Side-chain replacements in an antibody against a GRF-type domain

The target was a GRF-type domain-containing protein from Asteraceae, or possibly one domain of it. Its site combined strands, their adjoining loops and stretches of helix.

Target sequence: MYIPRICKCGLPTVLRTSWTATNPGRRFHCCSKPEQDSCGFNGFYDPPMCPRSVQIIPGLLRNINQVQEVATNNEKELQRSRIFYYSVGWCLECISC

The binder was an antibody Fv, with heavy-chain (HC) and light-chain (LC) variable domains, each numbered sequentially.

Starting design: VH: EVQLVQSGAEVKKPGSSVKVSCKASGYSLLPSDIHWVRQAPGQGLEWIGEIDTVTGIGKYNQKFKDRATLTVDKSTSTAYMELSSLRSEDTAVYYCARSIRDTPDTYLDVWGQGTLVTVSS VL: DIQMTQSPSSVSASVGDRVTITCKASQSIANELAWYQQKPGKSPKLLIYKGGNRASGVPSRFSDSGSGTDFTLTISSLQPEDFATYFCQQYFDSPLTFGGGTKVEIK

Modelled complex:
């Protein structure tokens, strides 16, 4: 259960995730107002990052992005195959008539 | 509106140091990385390094590791890049830039206006 | 370090022309490439990132294609304000590296 802090503006904070080079995935308390009215950063919610985690997380994100690109390309190839297959079937049905 | 405003042009002698400032306007109170990129006259862009604006921990291009120092003053929302042992080939426009927030992707969405540093005898 | 090779180094074109700029990476960078526009005396401006995402305010005539190692920026109908230098940048791995740039000039 998230227990927010009280921001300078008097509103309860919300959680956001940092993706900075030295705090990848670390959650922090943030003003709930839109960016232009925001009081901003209100301290970290999660403890300091283990140095090994900082070294590993960027590589894991790269692997995830690679796998997602492969999956997206495979879906495109599968859809192309379905369109071709149905097109050939449609032609064969027309010829049979 | 996030803006990055850099310090003015500098003329330096070889062997000296330069320190360029980059002040974030009003809206950069969240954890973010500030990157430093330079562009020599008629040349492309070269990444110097980045700094985490909350922790003050920097990462550097190996080419500049021994001469570049990135710092941040959280109280003024100002990042600094210091380059020592200047040579004539360090003559360039130096930019600060912010990576886009809420994503691990490090493309640079807001750029400072640039600071010309001229190194000459 | 990942080397980014841009071509051509310059192109002369007229308003209304289709302009194509290519960028090759020395290894696969998935779709983690950004394109920037830079006008003389100005800082770079982000155009496109992560395979086809246009930055806010960028006209639809700017598009990109490619993944892996070969990427293309296309301006479908060149406008007077598009005469500038264009850079690609990979953000797959550190250090961040940029292409050498492509200058688009008036014919």
């Amino acid at each position: 259960m998230y227990i927010p802090r009280i921001c300078k503006c008097g509103l309860p904070t919300v959680l956001r995730t940092s993706w900075t080079a030295t705090n990848p995935g670390r959650r922090f308390h943030c003003c709930s107002k839109p960016e232009q009215d925001s009081c901003g950063f209100n301290g970290f919610y999660d403890p300091p990052m283990c140095p090994r985690s900082v070294q590993i997380i960027p590589g894991l994100l790269r692997n995830i992005n690679q796998v997602q690109e492969v999956a997206t390309n495979n879906e495109k190839e599968l859809q192309r195959s379905r369109i071709f297959y149905y097109s050939v079937g449609w032609c064969l049905e027309c010829i049979s008539c | 509106e996030v803006q990055l405003v850099q310090s003015g042009a500098e003329v330096k002698k070889p062997g000296s140091s330069v320190k360029v400032s980059c002040k974030a306007s009003g809206y950069s109170l969240l954890p973010s990385d500030i990157h430093w990129v330079r562009q020599a006259p008629g040349q492309g862009l070269e990444w110097i390094g980045e700094i985490d604006t909350v922790t003050g921990i920097g990462k550097y291009n190996q080419k500049f590791k021994d001469r570049a120092t990135l710092t941040v003053d959280k109280s003024t929302s100002t990042a600094y890049m210091e380059l020592s042992s200047l040579r004539s080939e360090d003559t360039a426009v130096y930019y600060c830039a912010r990576s886009i927030r809420d994503t691990p992707d490090t493309y640079l969405d807001v750029w400072g206006q640039g600071t010309l540093v001229t190194v000459s005898s | 370090d990942i080397q980014m090779t841009q071509s051509p180094s310059s192109v002369s074109a007229s308003v209304g022309d289709r302009v194509t700029i290519t960028c090759k990476a020395s290894q696969s960078i998935a779709n983690e490439l950004a394109w920037y526009q830079q006008k003389p005396g100005k800082s770079p401006k982000l155009l496109i990132y992560k395979g086809g995402n246009r930055a806010s305010g960028v006209p639809s005539r700017f598009s990109d294609s490619g993944s892996g190692t070969d990427f293309t920026l296309t301006i479908s109908s060149l406008q007077p304000e598009d005469f500038a230098t264009y850079f690609c940048q990979q953000y797959f791995d550190s250090p961040l590296t940029f292409g050498g740039g492509t200058k688009v000039e008036i014919k």

The target's strands supplied R16 to S18, F28 and C30, and its loops W19 to N23, C39 to F41 and F44. Helices added E35, Q36 and several residues from L61 to N73. All structures and binding effects here were computed and, however reasonable, remain unmeasured predictions. Each trial was compared with the working design, the best so far. At first this was the starting design, which could not be placed reliably on the target.

1. Replacing D with Y at HC position 52, in CDR-H2, was predicted to weaken binding. A small acid became a bulky aromatic residue, but neither version had a dependable pose to explain the loss.

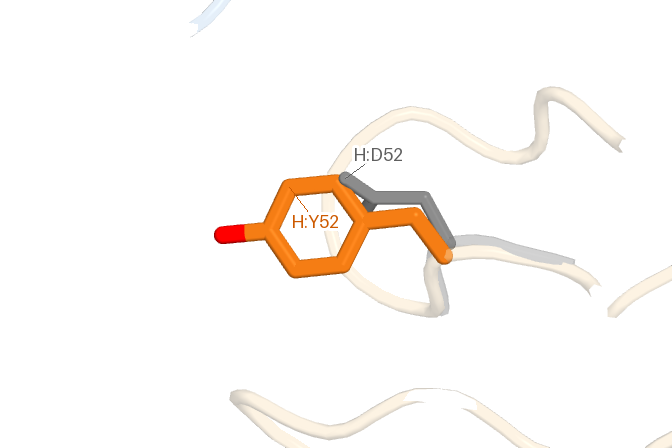
D to Y at HC position 52, with the old binder overlaid on the new pose, the old side chain gray and the new orange; target residues, blue in close-ups, are too distant to appear. The close-ups each come from a single predicted structure, whose polar contacts are dashed; the text goes by what most predictions agree on, which may be fewer bonds.

2. D to N at HC position 102, in CDR-H3, was computed to be unfavorable. The amide kept the size and removed the charge, but with both poses uncertain, no contact could be held responsible.

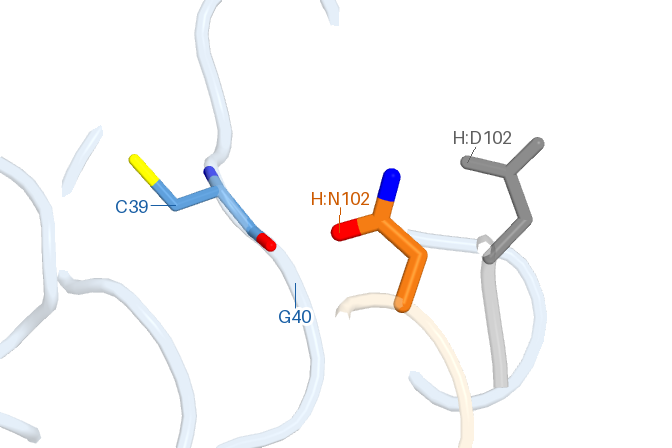
D to N at HC position 102, with the old binder overlaid on the new pose near target C39 and G40.

3. Y to F at HC position 27, in CDR-H1, was predicted to be neutral. The hydroxyl seemed dispensable, although the binder's placement remained unresolved.

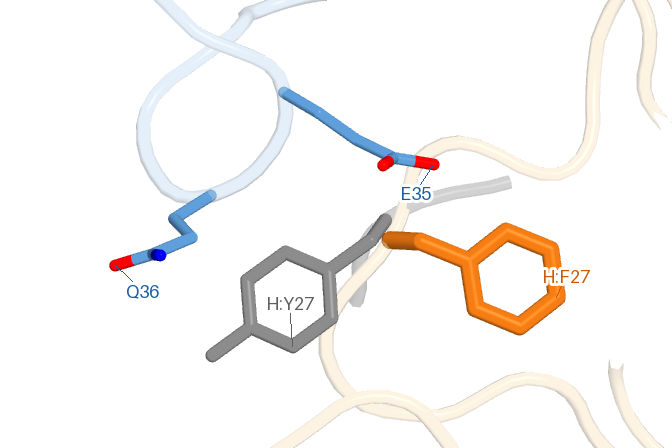
Y to F at HC position 27, with target E35 and Q36.

4. In CDR-L2, K to T at LC position 50 was predicted to diminish binding. A long, positive side chain became short and neutral, with no trustworthy contacts to show why that mattered.

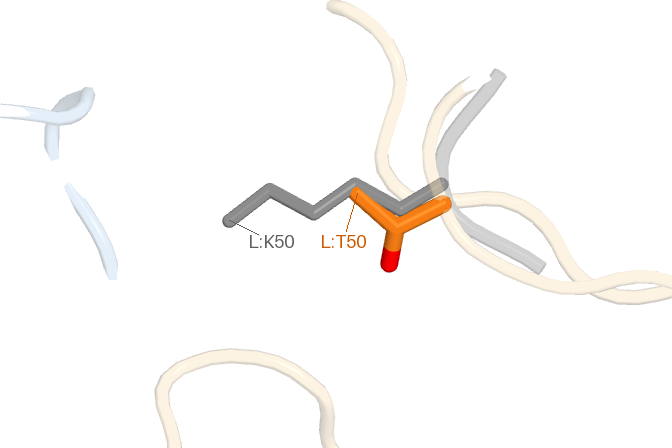
K to T at LC position 50, with the old binder overlaid on the new pose and no target residue near enough to draw.

5. L to S at HC position 29, in CDR-H1, was predicted to be deleterious. Losing a hydrophobic side chain can loosen a loop, but the models were too uncertain to establish this.

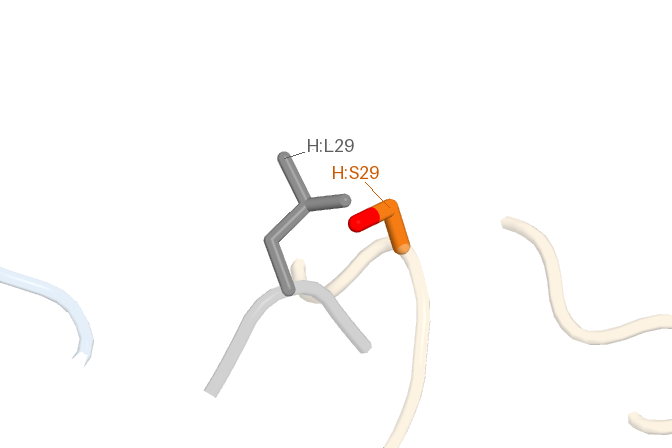
L to S at HC position 29, with the old binder overlaid on the new pose and no target residue within drawing range.

6. T to Y at HC position 103, in CDR-H3, was computed to be unfavorable. Again, no reliable pose offered an explanation, and the starting sequence remained the working design.

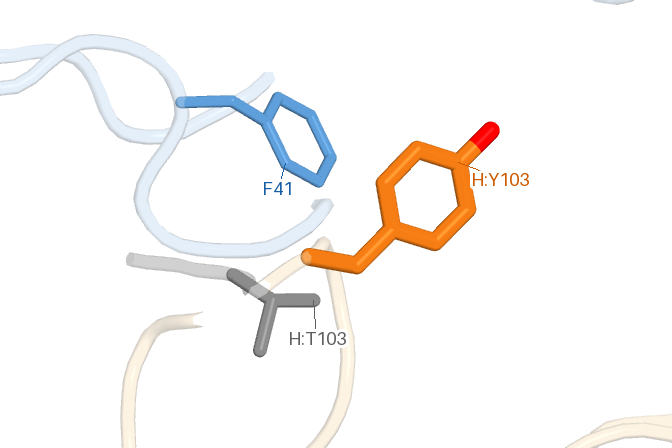
T to Y at HC position 103, with the old binder overlaid on the new pose beside target F41.

7. P to M at HC position 31, in CDR-H1, was predicted to strengthen binding greatly. The binder now took a well-defined pose, with methionine resting against target F28, C30, G40 and F41. Its flexible, nonpolar side chain probably suited this hydrophobic patch, and removing proline may also have freed the loop's backbone. The replacement entered the working design.

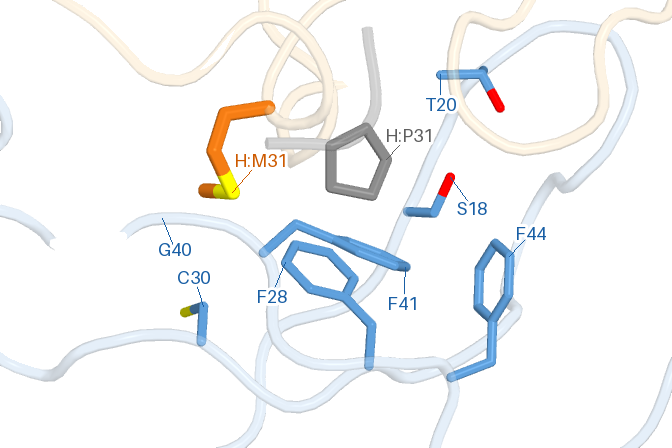
P to M at HC position 31, with target residues including F28, C30, G40 and F41.

8. L to I at HC position 30, in CDR-H1, was predicted to diminish binding sharply. Both isomers touched target F41, and HC T55 even gained a hydrogen bond to target T22, so the contacts did not explain the loss. Isoleucine branches closer to the backbone and may have fitted poorly beside HC M31. Leucine was retained.

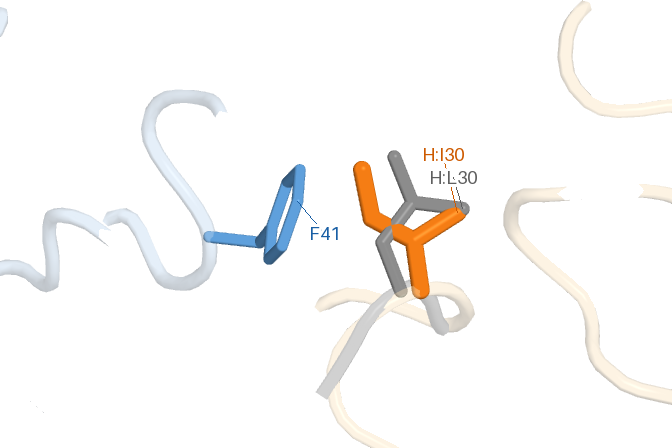
L to I at HC position 30, beside target F41.

9. P to Y at HC position 104, in CDR-H3, was predicted to weaken binding. Proline lay against target W19, while tyrosine kept that contact and also reached L61. Proline's rigidity was perhaps worth more to the loop than the added surface.

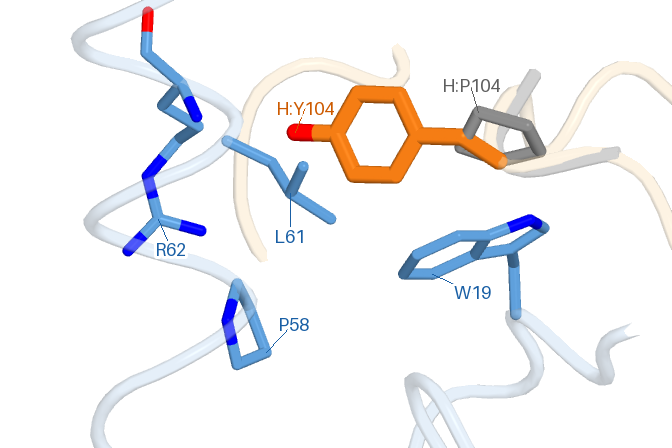
P to Y at HC position 104, with target W19, P58, L61 and R62.

10. D to E at HC position 102 was predicted to be neutral. Either acid contacted target R16 and F28 and formed a salt bridge with R16, suggesting room for the extra methylene. Nearby, HC P104 gained contact with target L61, while HC R101 lost contact with target F41. Aspartate stayed.

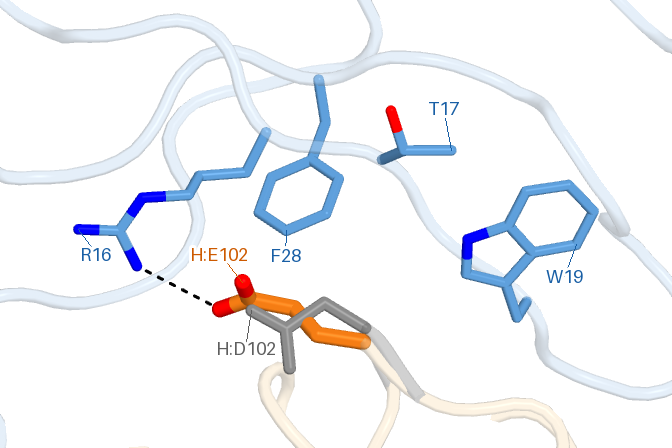
D to E at HC position 102, with target R16, T17, W19 and F28.

11. In CDR-H2, V to W at HC position 54 was computed to be unfavorable. Valine sat against target F41 and F44, and tryptophan added G43. The large ring may have crowded a surface that valine already fitted, so wider contact need not have meant better packing.

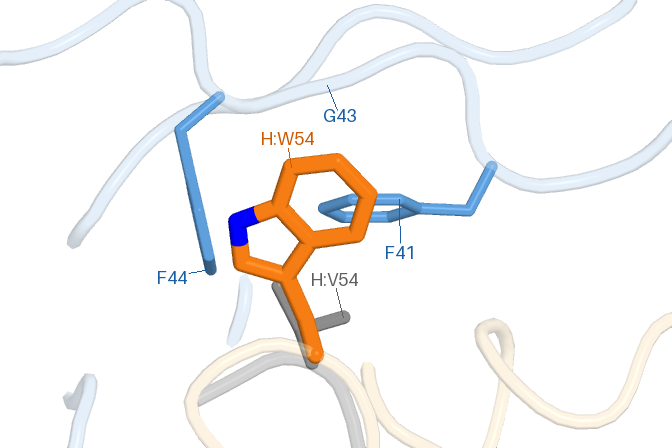
V to W at HC position 54, with target F41, G43 and F44.

12. R to G at HC position 101, in CDR-H3, was predicted to be strongly deleterious. Arginine had hydrogen-bonded to target S18, packed along S18, T20, F28 and F41, and made a backbone-to-backbone hydrogen bond with W19. With glycine, the binder could no longer be placed reliably, probably because a central side chain was gone and the loop was more flexible.

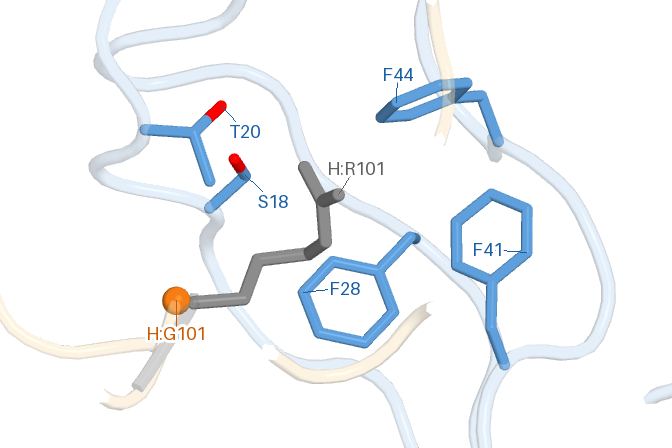
R to G at HC position 101, with target S18, T20, F28, F41 and F44.

13. D to Q at HC position 102 was predicted to leave binding about the same and was not kept. Glutamine still touched target R16 and F28 but lacked the salt bridge, while HC P104 gained contact with target L61. The charge therefore appeared dispensable in this design. Asparagine's unexplained loss in trial 2 had come in a different setting, before HC M31 was present.

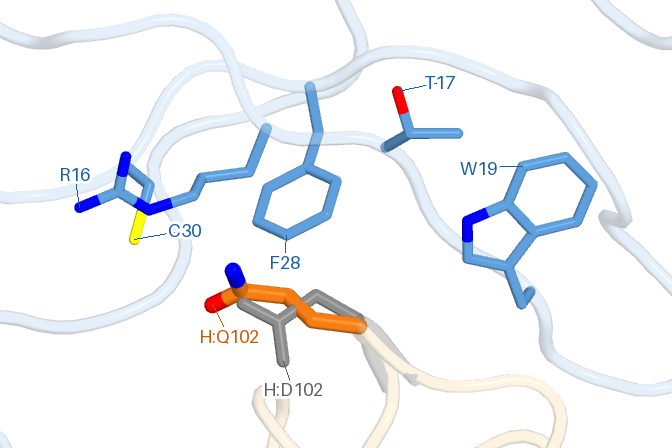
D to Q at HC position 102, with target R16, T17, W19, F28 and C30.

14. D to R at HC position 52 was predicted to weaken binding severely. Aspartate had hydrogen-bonded to target T20, T22 and N23, whereas the arginine variant had no dependable pose. Together with tyrosine in trial 1, this suggested that the target's hydroxyl and amide groups called for a compact hydrogen-bond acceptor.

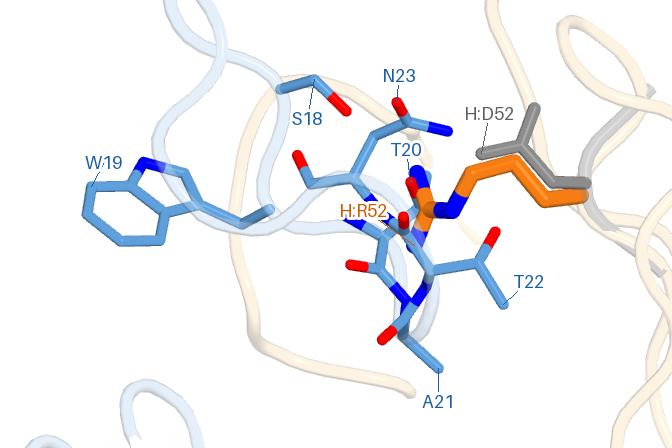
D to R at HC position 52, with the variant overlaid on the earlier design's pose beside target S18 to N23.

15. Y to E at HC position 27 was predicted to be neutral. Contact shifted from target E35 to C39, while HC D52 gained packing against target T20 and lost its hydrogen bond to T22. Since phenylalanine had also made little difference, this position seemed permissive. Tyrosine remained.

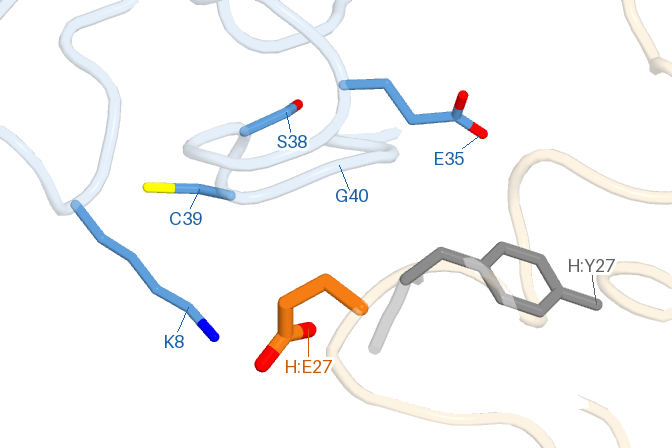
Y to E at HC position 27, with target K8, E35, S38, C39 and G40.

16. D to E at HC position 33, in CDR-H1, was predicted to boost binding. Glutamate preserved the contact with target T20 and added a hydrogen bond to the backbone of A21, presumably through its longer reach. Meanwhile, HC D52 settled against target T20 and gave up its hydrogen bond to T22. The replacement joined HC M31 in the working design.

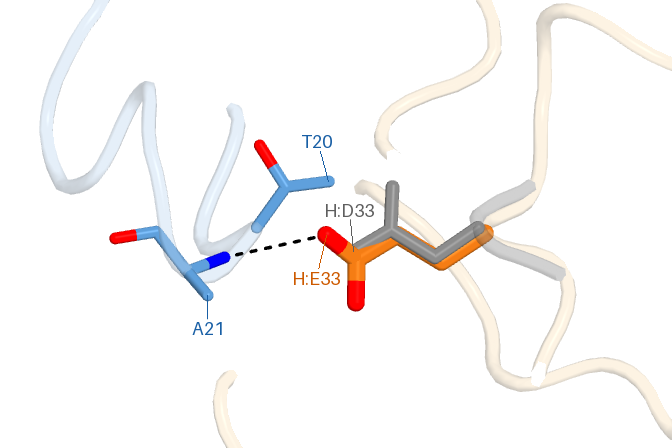
D to E at HC position 33, with target T20 and A21.

17. R to S at HC position 101 was predicted to diminish binding. Serine kept the backbone hydrogen bond with target W19 but lost arginine's packing and its bond to S18, and HC E33 lost its bond to target A21. New hydrogen bonds from HC D52 and T55 to target T22 apparently did not compensate. Like glycine, serine pointed to the value of the long side chain, and arginine was retained.

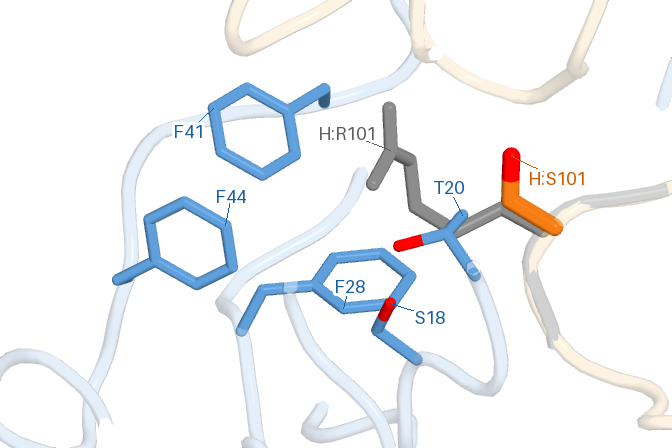
R to S at HC position 101, with target S18, T20, F28, F41 and F44.

18. T to D at HC position 55, in CDR-H2, was predicted to be beneficial. Threonine had only grazed target T22, N23, R26 and F44, whereas aspartate hydrogen-bonded to T22 and N23. HC D52 also regained its bond to target T22, and HC K59 came to rest against that residue. The carboxylate probably gave this polar loop a better acceptor, and the replacement was kept.

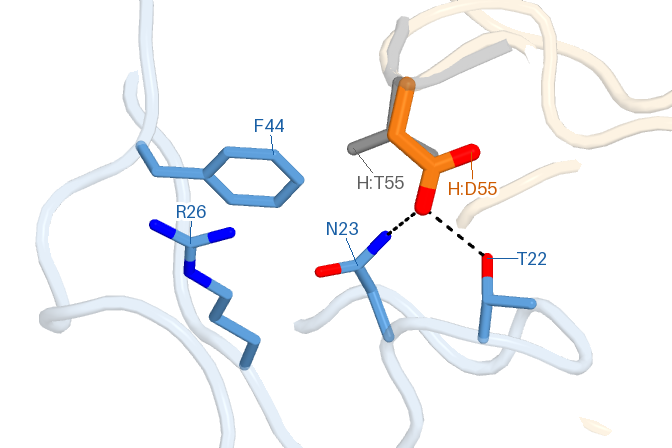
T to D at HC position 55, with target T22, N23, R26 and F44.

The best design overall combined P to M at position 31, D to E at position 33 and T to D at position 55, all in the HC. It was predicted to bind far better than the start, with a confidently modelled interface.

Final design: VH: EVQLVQSGAEVKKPGSSVKVSCKASGYSLLMSEIHWVRQAPGQGLEWIGEIDTVDGIGKYNQKFKDRATLTVDKSTSTAYMELSSLRSEDTAVYYCARSIRDTPDTYLDVWGQGTLVTVSS VL: DIQMTQSPSSVSASVGDRVTITCKASQSIANELAWYQQKPGKSPKLLIYKGGNRASGVPSRFSDSGSGTDFTLTISSLQPEDFATYFCQQYFDSPLTFGGGTKVEIK

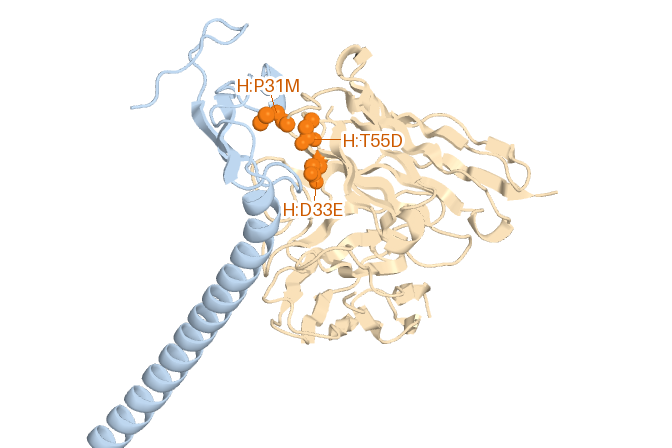
The whole final complex, with the target pale blue, the binder pale orange and the side chains that differ from the start as orange spheres.

Against this target, the predictions favored well-fitted nonpolar side chains on the patch around F28, F41 and F44: methionine at HC 31, leucine at HC 30 and valine at HC 54. Along the target's T20 to N23 loop, they favored acidic hydrogen-bond acceptors of suitable reach, with aspartate at HC 52 and 55 and glutamate at HC 33. Arginine at HC 101 spanned both regions, and proline at HC 104 lay against target W19. HC 27 tolerated variation, and HC 102 accepted glutamate or glutamine.

Other modelled contacts went untested. HC R98 formed a salt bridge with target E35, and LC D93 formed one with target R62, which LC F92 also touched. LC S28, N31, E32 and S67 hydrogen-bonded along the target's helix from N65 to N73.

The predictions disfavored bulky replacements at HC 52, 54 and 104, small residues at HC 101, proline at HC 31 and even the seemingly conservative isoleucine at HC 30.